# Fitting a nanobody to a group II intron maturase domain

How does a binder grip a surface where oily side chains lie among charged ones? Covering hydrophobic groups is usually favourable, but stripping water from a charge is costly unless a partner takes its place. The target, a group II intron maturase-specific domain-containing protein from Actinomycetes, poses this problem on a largely helical face.

Target sequence: MFTSFMPAISRDALKKIGAQVRSWRLHQRTNQSFADLARKINPVVRGWMNYYGAFYRSALYPLLTRINAYLMRWVRKKYRRLKGRRKAQQAWQGVTERYPRFFAHWTWVNTGPAVW

Starting nanobody: EVQLVESGGGLVQPGGSLRLSCAASGFTDGIIYMSWVRQAPGKGLEWIGRIYYSGSTNYNPSLKSLVTISRDNSKNTLYLQMNSLRAEDTATYYCATDVFDIDYFDLMDYWGQGTTVTVSS

Predicted starting complex, target first:
Amino acid sequence: MFTSFMPAISRDALKKIGAQVRSWRLHQRTNQSFADLARKINPVVRGWMNYYGAFYRSALYPLLTRINAYLMRWVRKKYRRLKGRRKAQQAWQGVTERYPRFFAHWTWVNTGPAVW
Amino acid sequence: EVQLVESGGGLVQPGGSLRLSCAASGFTDGIIYMSWVRQAPGKGLEWIGRIYYSGSTNYNPSLKSLVTISRDNSKNTLYLQMNSLRAEDTATYYCATDVFDIDYFDLMDYWGQGTTVTVSS
């Protein structure tokens, strides 16, 4: 039985988050380092996780997973050695397991696109 | 830079067991996984398996029941335990790794020189 009142995350809030993620164009920022990308987005993403995380964590998962998809596209675009999906996923697994907090949202979702 | 040195190879009888070691030295902070690969005489490279920093492993399905990969983090040493060895397991066994530059999300390949295992009576 549900015994507490929780305000729903609004459709407008989800749309604003989605639009902001798209506006970052992470996959096109191949002139920046991975650390530059993290520095850019972590404060904003941590804010979303803190504000919505107590009751709406699962509503954020698709948007946070979308960030990982942009990052994987960035990886595959920036580095010739990692252009192949299998090699990129092997590297992704290694990096997320060794550096599980490099991006703020990796504490909740760290799987790249399902490719292996 | 990372240097990898395999050891533990030699002559073993069919049905025997052997544990190979791979010592990593140099700058190891960026190692994200380590792998075992082998090359039988006159054959191509055959991937055996990989162990991630977390301890998670992936194995070649055809070798999965015969091998175990483990790691001693305090010694930066990778191990390959092989059981029930057969003549077709005769090969040079290599340890390999990727070292990751977190700022650029780029990998540098490192390979050892290999250690030879001969399975024969």

Residues are numbered sequentially along each chain, not by an antibody scheme. All structures and binding effects here come from computation rather than experiment.

At the start, the binder's CDR1 and CDR2 loops lie along the target helix spanning K87 to R98. CDR3 covers hydrophobic target residues, including F34, V95 and Y99, and pairs acidic side chains with target R81 and K87. Each step makes substitutions in the baseline, the best design so far.

## D103R + M108K

What's the verdict on D103R + M108K? Favourable: predicted binding improves, and the pair enters the baseline. In CDR3, D103 hydrogen-bonds through its backbone to target S33 and F34, whereas R103 bonds to the backbones of target F34 and A35. Binder position 108 only grazes target R81 before and after. Better backbone pairing may explain the gain, but neither substitution can take sole credit.

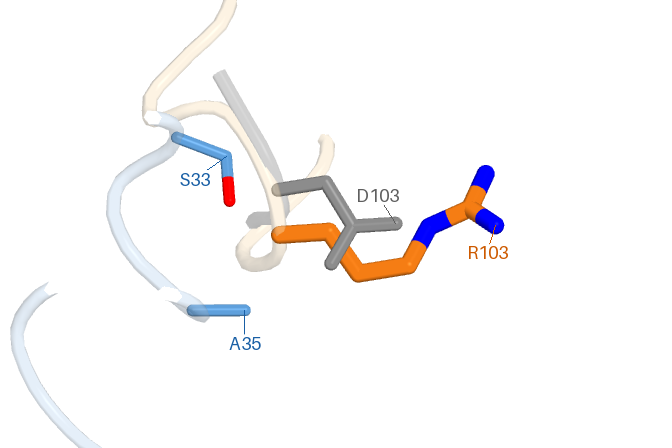
D103R beside target S33 and A35, with the old side chain gray, the new one orange and target residues blue. Here and below, any dashes link polar atoms that lie close in one sampled model; only those that persist from model to model count as bonds in the text.

## Y52W

Does Y52W make this a better binder? No, it is predicted to be a worse one, so tyrosine stays. In CDR2, Y52 rests against target Q93, G94 and E97. Tryptophan trades E97 for target Q90, and binder S54 also loses its packing against E97. The larger ring seems to fit this stretch of helix less well.

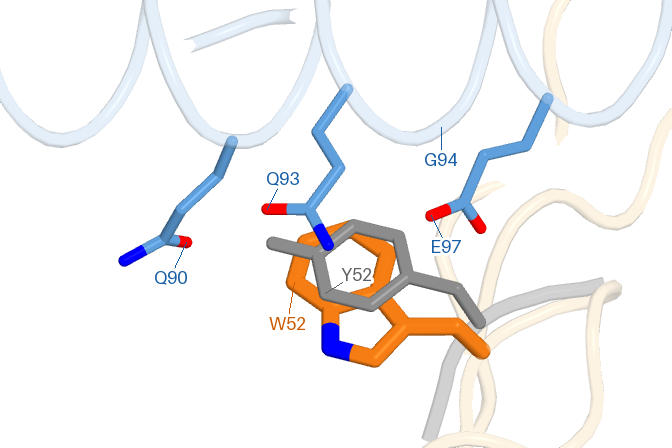
Y52W with target Q90, Q93, G94 and E97.

## Y53R

What would you expect Y53R to do to binding? Probably weaken it greatly, according to the prediction, so the baseline stands. In CDR2, Y53 lies against target R98, while the variant cannot be placed reliably on the target. Repulsion between the arginines is plausible, though there are no dependable contacts to confirm it.

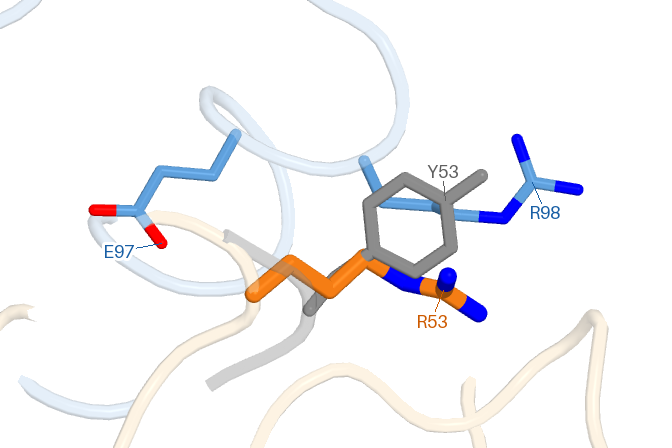
Y53R with target E97 and R98.

## D109K

Does D109K retain, exceed or fall short of the baseline's binding? It roughly retains it in the model, and is not adopted. CDR3's D109 forms a salt bridge with target R81 in the starting design but hardly reaches it in the baseline, so there may be little to lose. Lysine sits near the like charge of target K87 without evident cost.

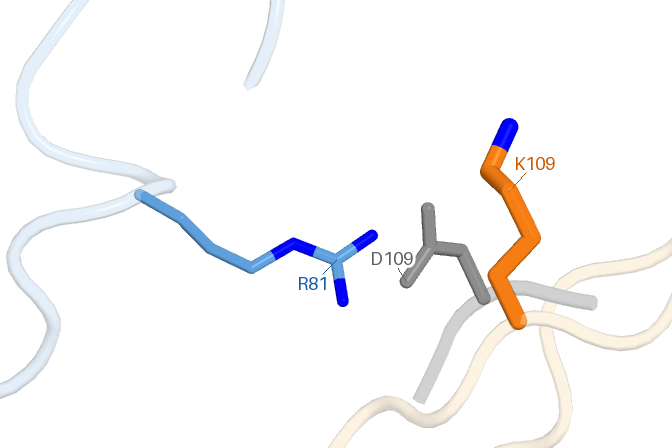
D109K with target R81.

## R103T

What's the verdict on R103T? Neutral: predicted binding is about the same, and arginine stays. Threonine keeps the backbone hydrogen bonds to target F34 and A35, while binder F105 gains contact with target W92. This pairing apparently needs neither arginine's length nor its charge.

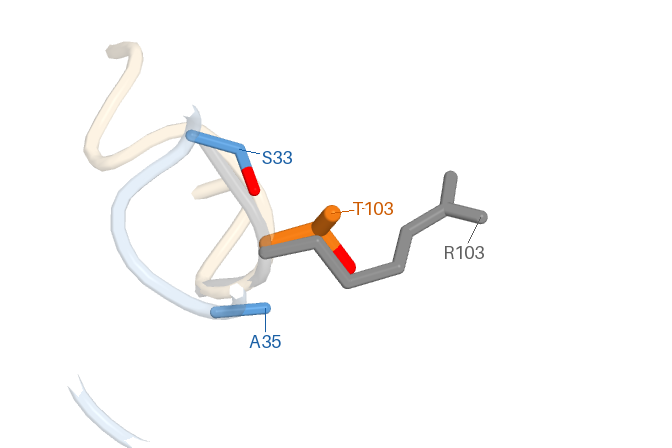
R103T with target S33 and A35.

## Y52N

Does Y52N improve the binder? No, modelled binding weakens, and the substitution is dropped. Asparagine replaces the ring's packing against target Q93, G94 and E97 with a hydrogen bond to E97. Binder Y33 gains bonds to the target backbone, but binder I32 and R50 lose packing against target V95 and Q90 respectively, and binder D98 loses its salt bridge to target R81. The new bonds seem too little compensation.

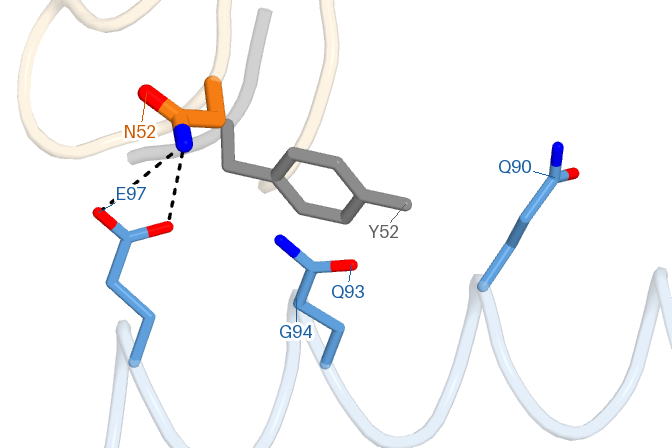
Y52N with target Q90, Q93, G94 and E97.

## D98L + R103D

What should D98L + R103D do to binding strength? The prediction is that it falls, so neither is kept. In CDR3, leucine exchanges the salt bridge to target R81 for contact with target A91. Binder D103 loses the pairing with target F34 and A35, and neighbouring Y104 loses its bond to target Y79. Either substitution could account for the decline.

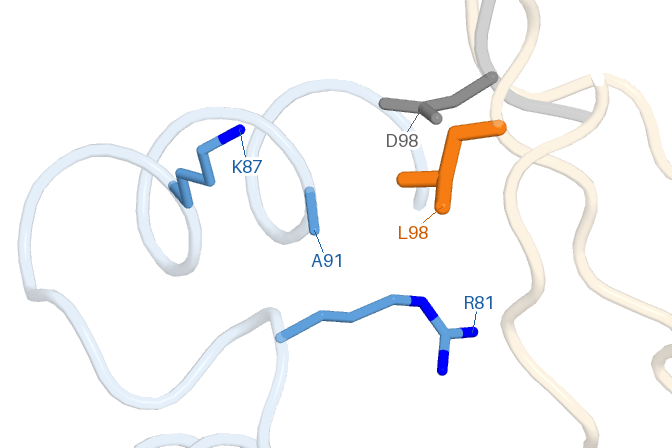
D98L with target R81, K87 and A91.

## F100Y + Y104G

Does F100Y + Y104G match, beat or trail the baseline? It about matches it in predicted binding, and the baseline stays. In CDR3, F100 contacts target V95 and Y99, while tyrosine meets target F34, Y79 and V95. Glycine gives up binder Y104's backbone bond to target Y79 and most of its contact with target S33. The substitutions may each be harmless, or they may cancel.

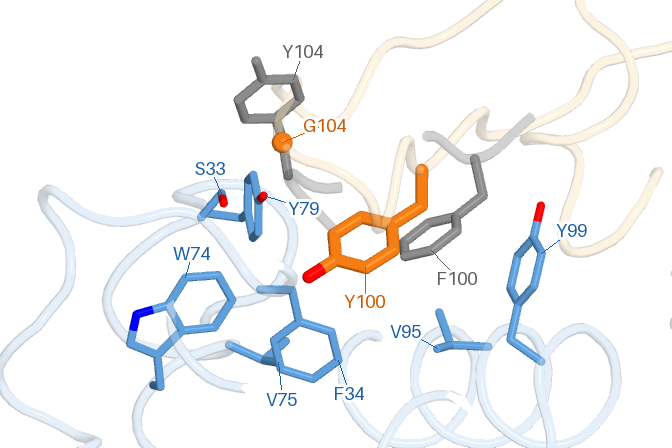
F100Y + Y104G with target residues including S33, F34, Y79, V95 and Y99.

## I31Y + R103D

What's the verdict on I31Y + R103D? Very unfavourable, with far weaker predicted binding, so both are discarded. In the baseline, CDR1's I31 skims target R98, and binder R103 pairs with target F34 and A35. The variant has no trustworthy bound arrangement, so contacts cannot explain the loss.

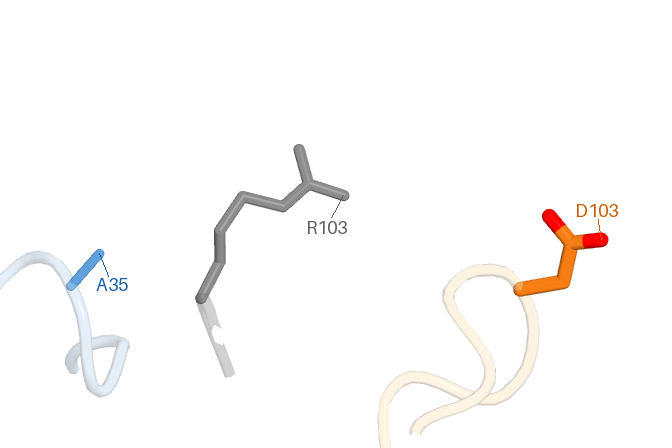
R103D near target A35, with the variant laid onto the baseline's pose.

## R50W

Does R50W make a better binder? No, the model gives a worse one, and arginine remains. In CDR2, R50 both lies against target Q90 and hydrogen-bonds to it. Tryptophan touches target R86 and Q90 but loses that bond, suggesting that a polar partner is worth more here than added bulk.

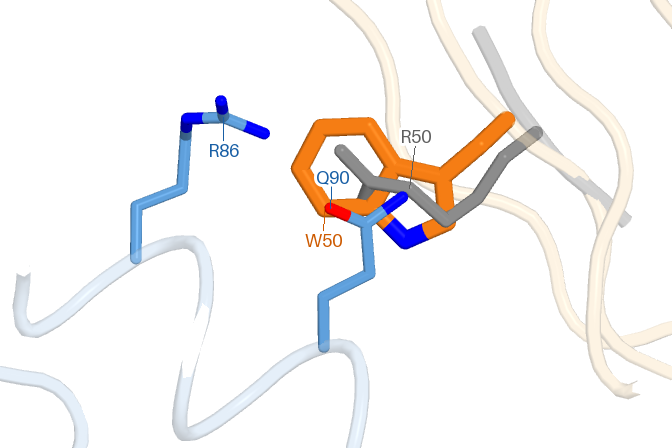
R50W with target R86 and Q90.

## F100L

What would you expect from F100L? Much stronger binding is predicted, and leucine joins the baseline. It nestles against target V95 and Y99, as phenylalanine does, so the contacts alone do not explain the gain. A smaller, branched side chain may fit there more comfortably than a flat ring.

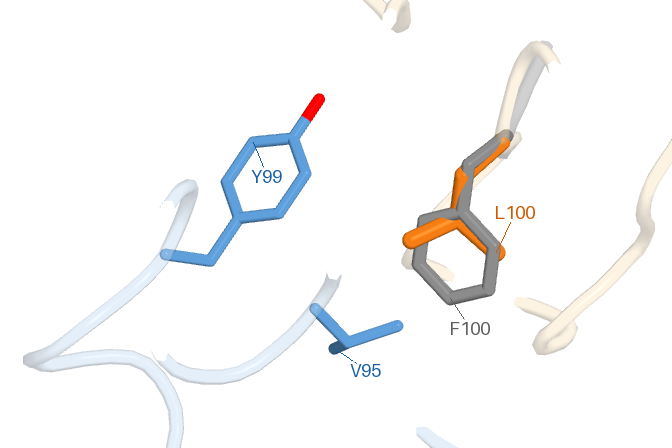
F100L with target V95 and Y99.

## D29Y + L100F

Does D29Y + L100F keep, exceed or fall short of the baseline's binding? It falls far short in the prediction and is set aside. In CDR1, D29 bonds through its backbone to target R98, whereas tyrosine finds no lasting contact. Binder position 100 still meets target V95 and Y99. Undoing F100L probably costs much, leaving D29Y's share uncertain.

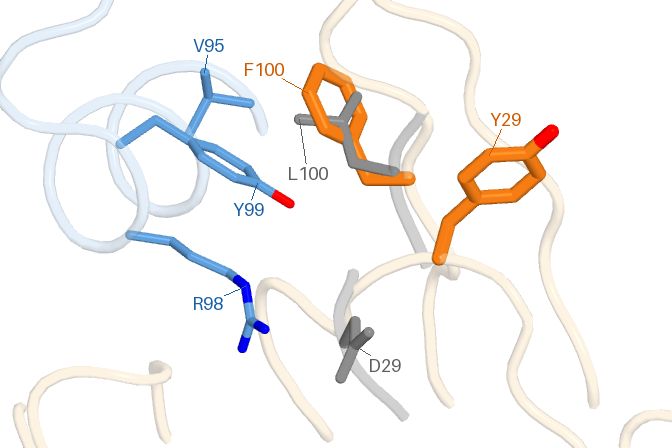
D29Y + L100F with target V95, R98 and Y99.

## I102F

What's the verdict on I102F? Unfavourable: computed binding weakens, so isoleucine stays. In CDR3, I102 sits against target F34, Y99 and F102, and the new ring swaps F34 for target V95. Binder D29 gains a salt bridge to target R98, but binder L100 loses target Y99 and binder R103 loses its backbone bond to target F34. The ring may crowd its own loop.

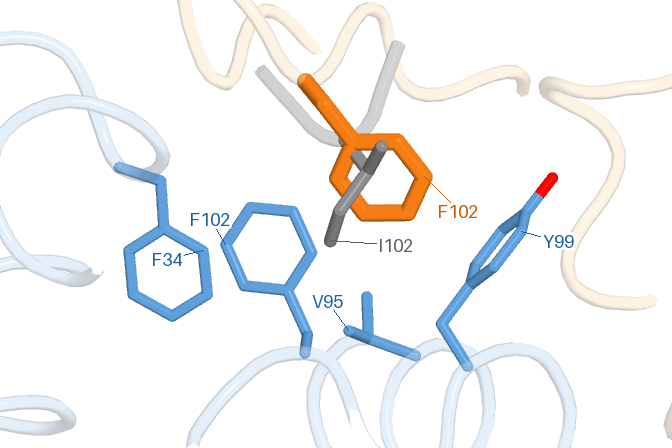
Binder I102F with target F34, V95, Y99 and F102.

## Y33H + I102M

Is the binder better with Y33H + I102M? No, it is predicted to be far worse, and neither is carried forward. In CDR1, Y33 hydrogen-bonds to target K87 and leans on target Q90, while histidine merely brushes Q90. Methionine keeps isoleucine's partners and adds target V95. Binder D98 also loses its salt bridge to target K87. The losses around K87 point toward Y33H, although no variant isolates it.

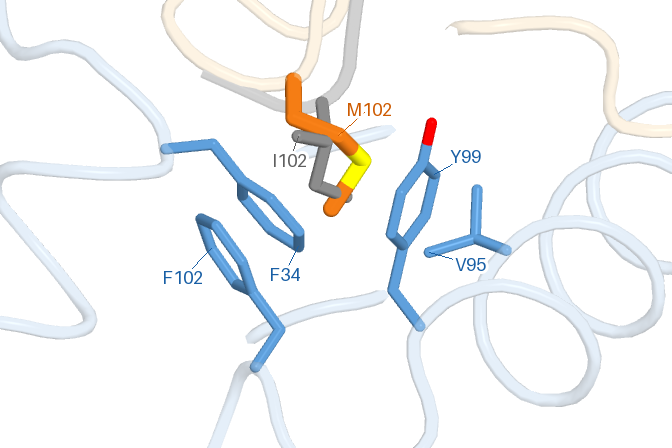
Binder I102M with target F34, V95, Y99 and F102.

## I31Y

What, if anything, should I31Y alone do to binding? Probably nothing, the model says, so it is not adopted. Binder position 31 goes from skimming target R98 to bonding with it through the backbone, but binder D29 and I32 lose their hold on that arginine. This apparently even trade casts suspicion on R103D in the earlier I31Y + R103D step, though the baseline has since changed.

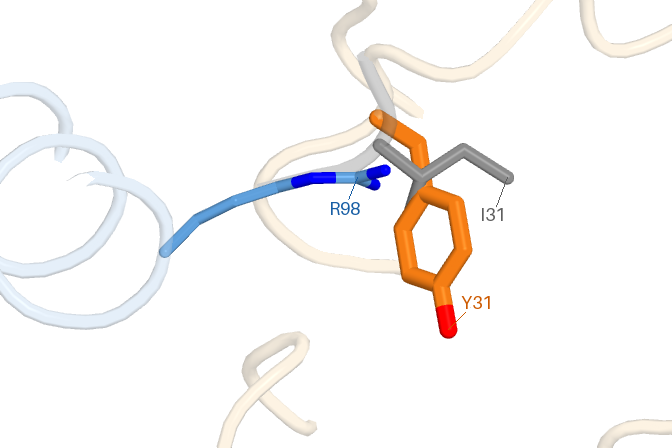
I31Y with target R98.

## D106N

Does D106N retain, exceed or fall short of the baseline's binding? It is predicted to exceed it, and is kept. In CDR3, D106 scarcely reaches target Y79, whereas asparagine settles against it. Binder D29 gains a backbone bond to target Y99, while binder Y52 loses its bond to target Q93 and its contact with target E97. A neutral amide is plausibly easier than a carboxylate to hold against an aromatic ring.

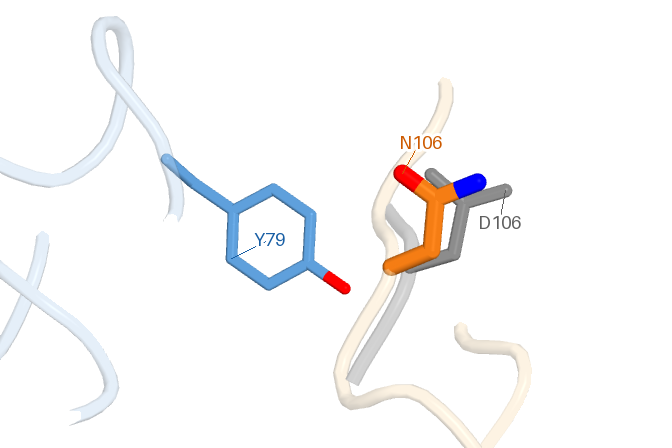
D106N with target Y79.

## N106L

What's the verdict on N106L? Neutral: modelled binding hardly changes, so asparagine stays. Both side chains lie against target Y79, suggesting that the absence of aspartate's charge matters more than the amide itself.

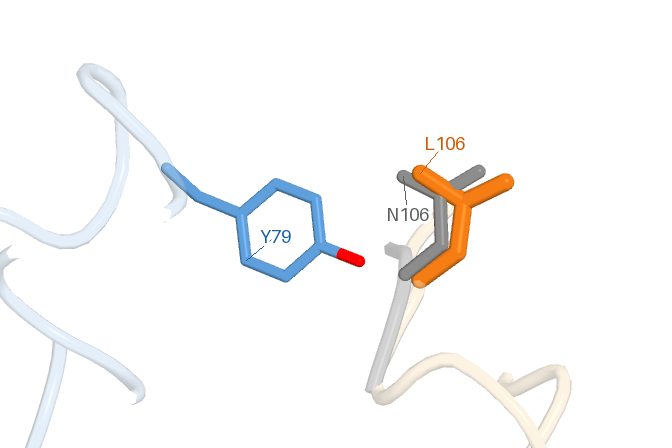
N106L with target Y79.

## The resulting design

The best design carries F100L + D103R + D106N + M108K. It is predicted to bind far better than the start, with a confidently modelled interface.

Final sequence: EVQLVESGGGLVQPGGSLRLSCAASGFTDGIIYMSWVRQAPGKGLEWIGRIYYSGSTNYNPSLKSLVTISRDNSKNTLYLQMNSLRAEDTATYYCATDVLDIRYFNLKDYWGQGTTVTVSS

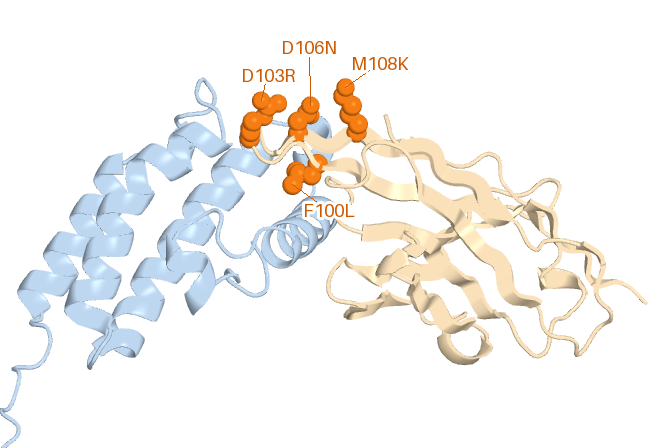
The whole final complex, with the target pale blue, the binder pale orange and side chains that differ from the start as orange spheres.

## What this target wants from a binder

The predictions favour a CDR3 that fits the hydrophobic patch without excess bulk: leucine at binder position 100 against target V95 and Y99, and isoleucine at binder position 102 against target F34, Y99 and F102. Binder F105, never varied, sits among target residues including F34, W74, L82 and W92. An uncharged residue suits binder position 106 beside target Y79. At binder position 103, arginine or threonine supports backbone pairing with target F34 and A35.

Around that patch, the predictions favour keeping binder Y52 along the helix, Y53 against target R98, and R50 bonded to target Q90. Binder Y33 and D98, which between them engage target K87 and R81, also look worth keeping, though that evidence comes from paired substitutions.

On the binder, they argue against aromatic rings at 100 and 102, tryptophan at 50 or 52, asparagine at 52, arginine at 53, and aspartate at 106 and probably 103.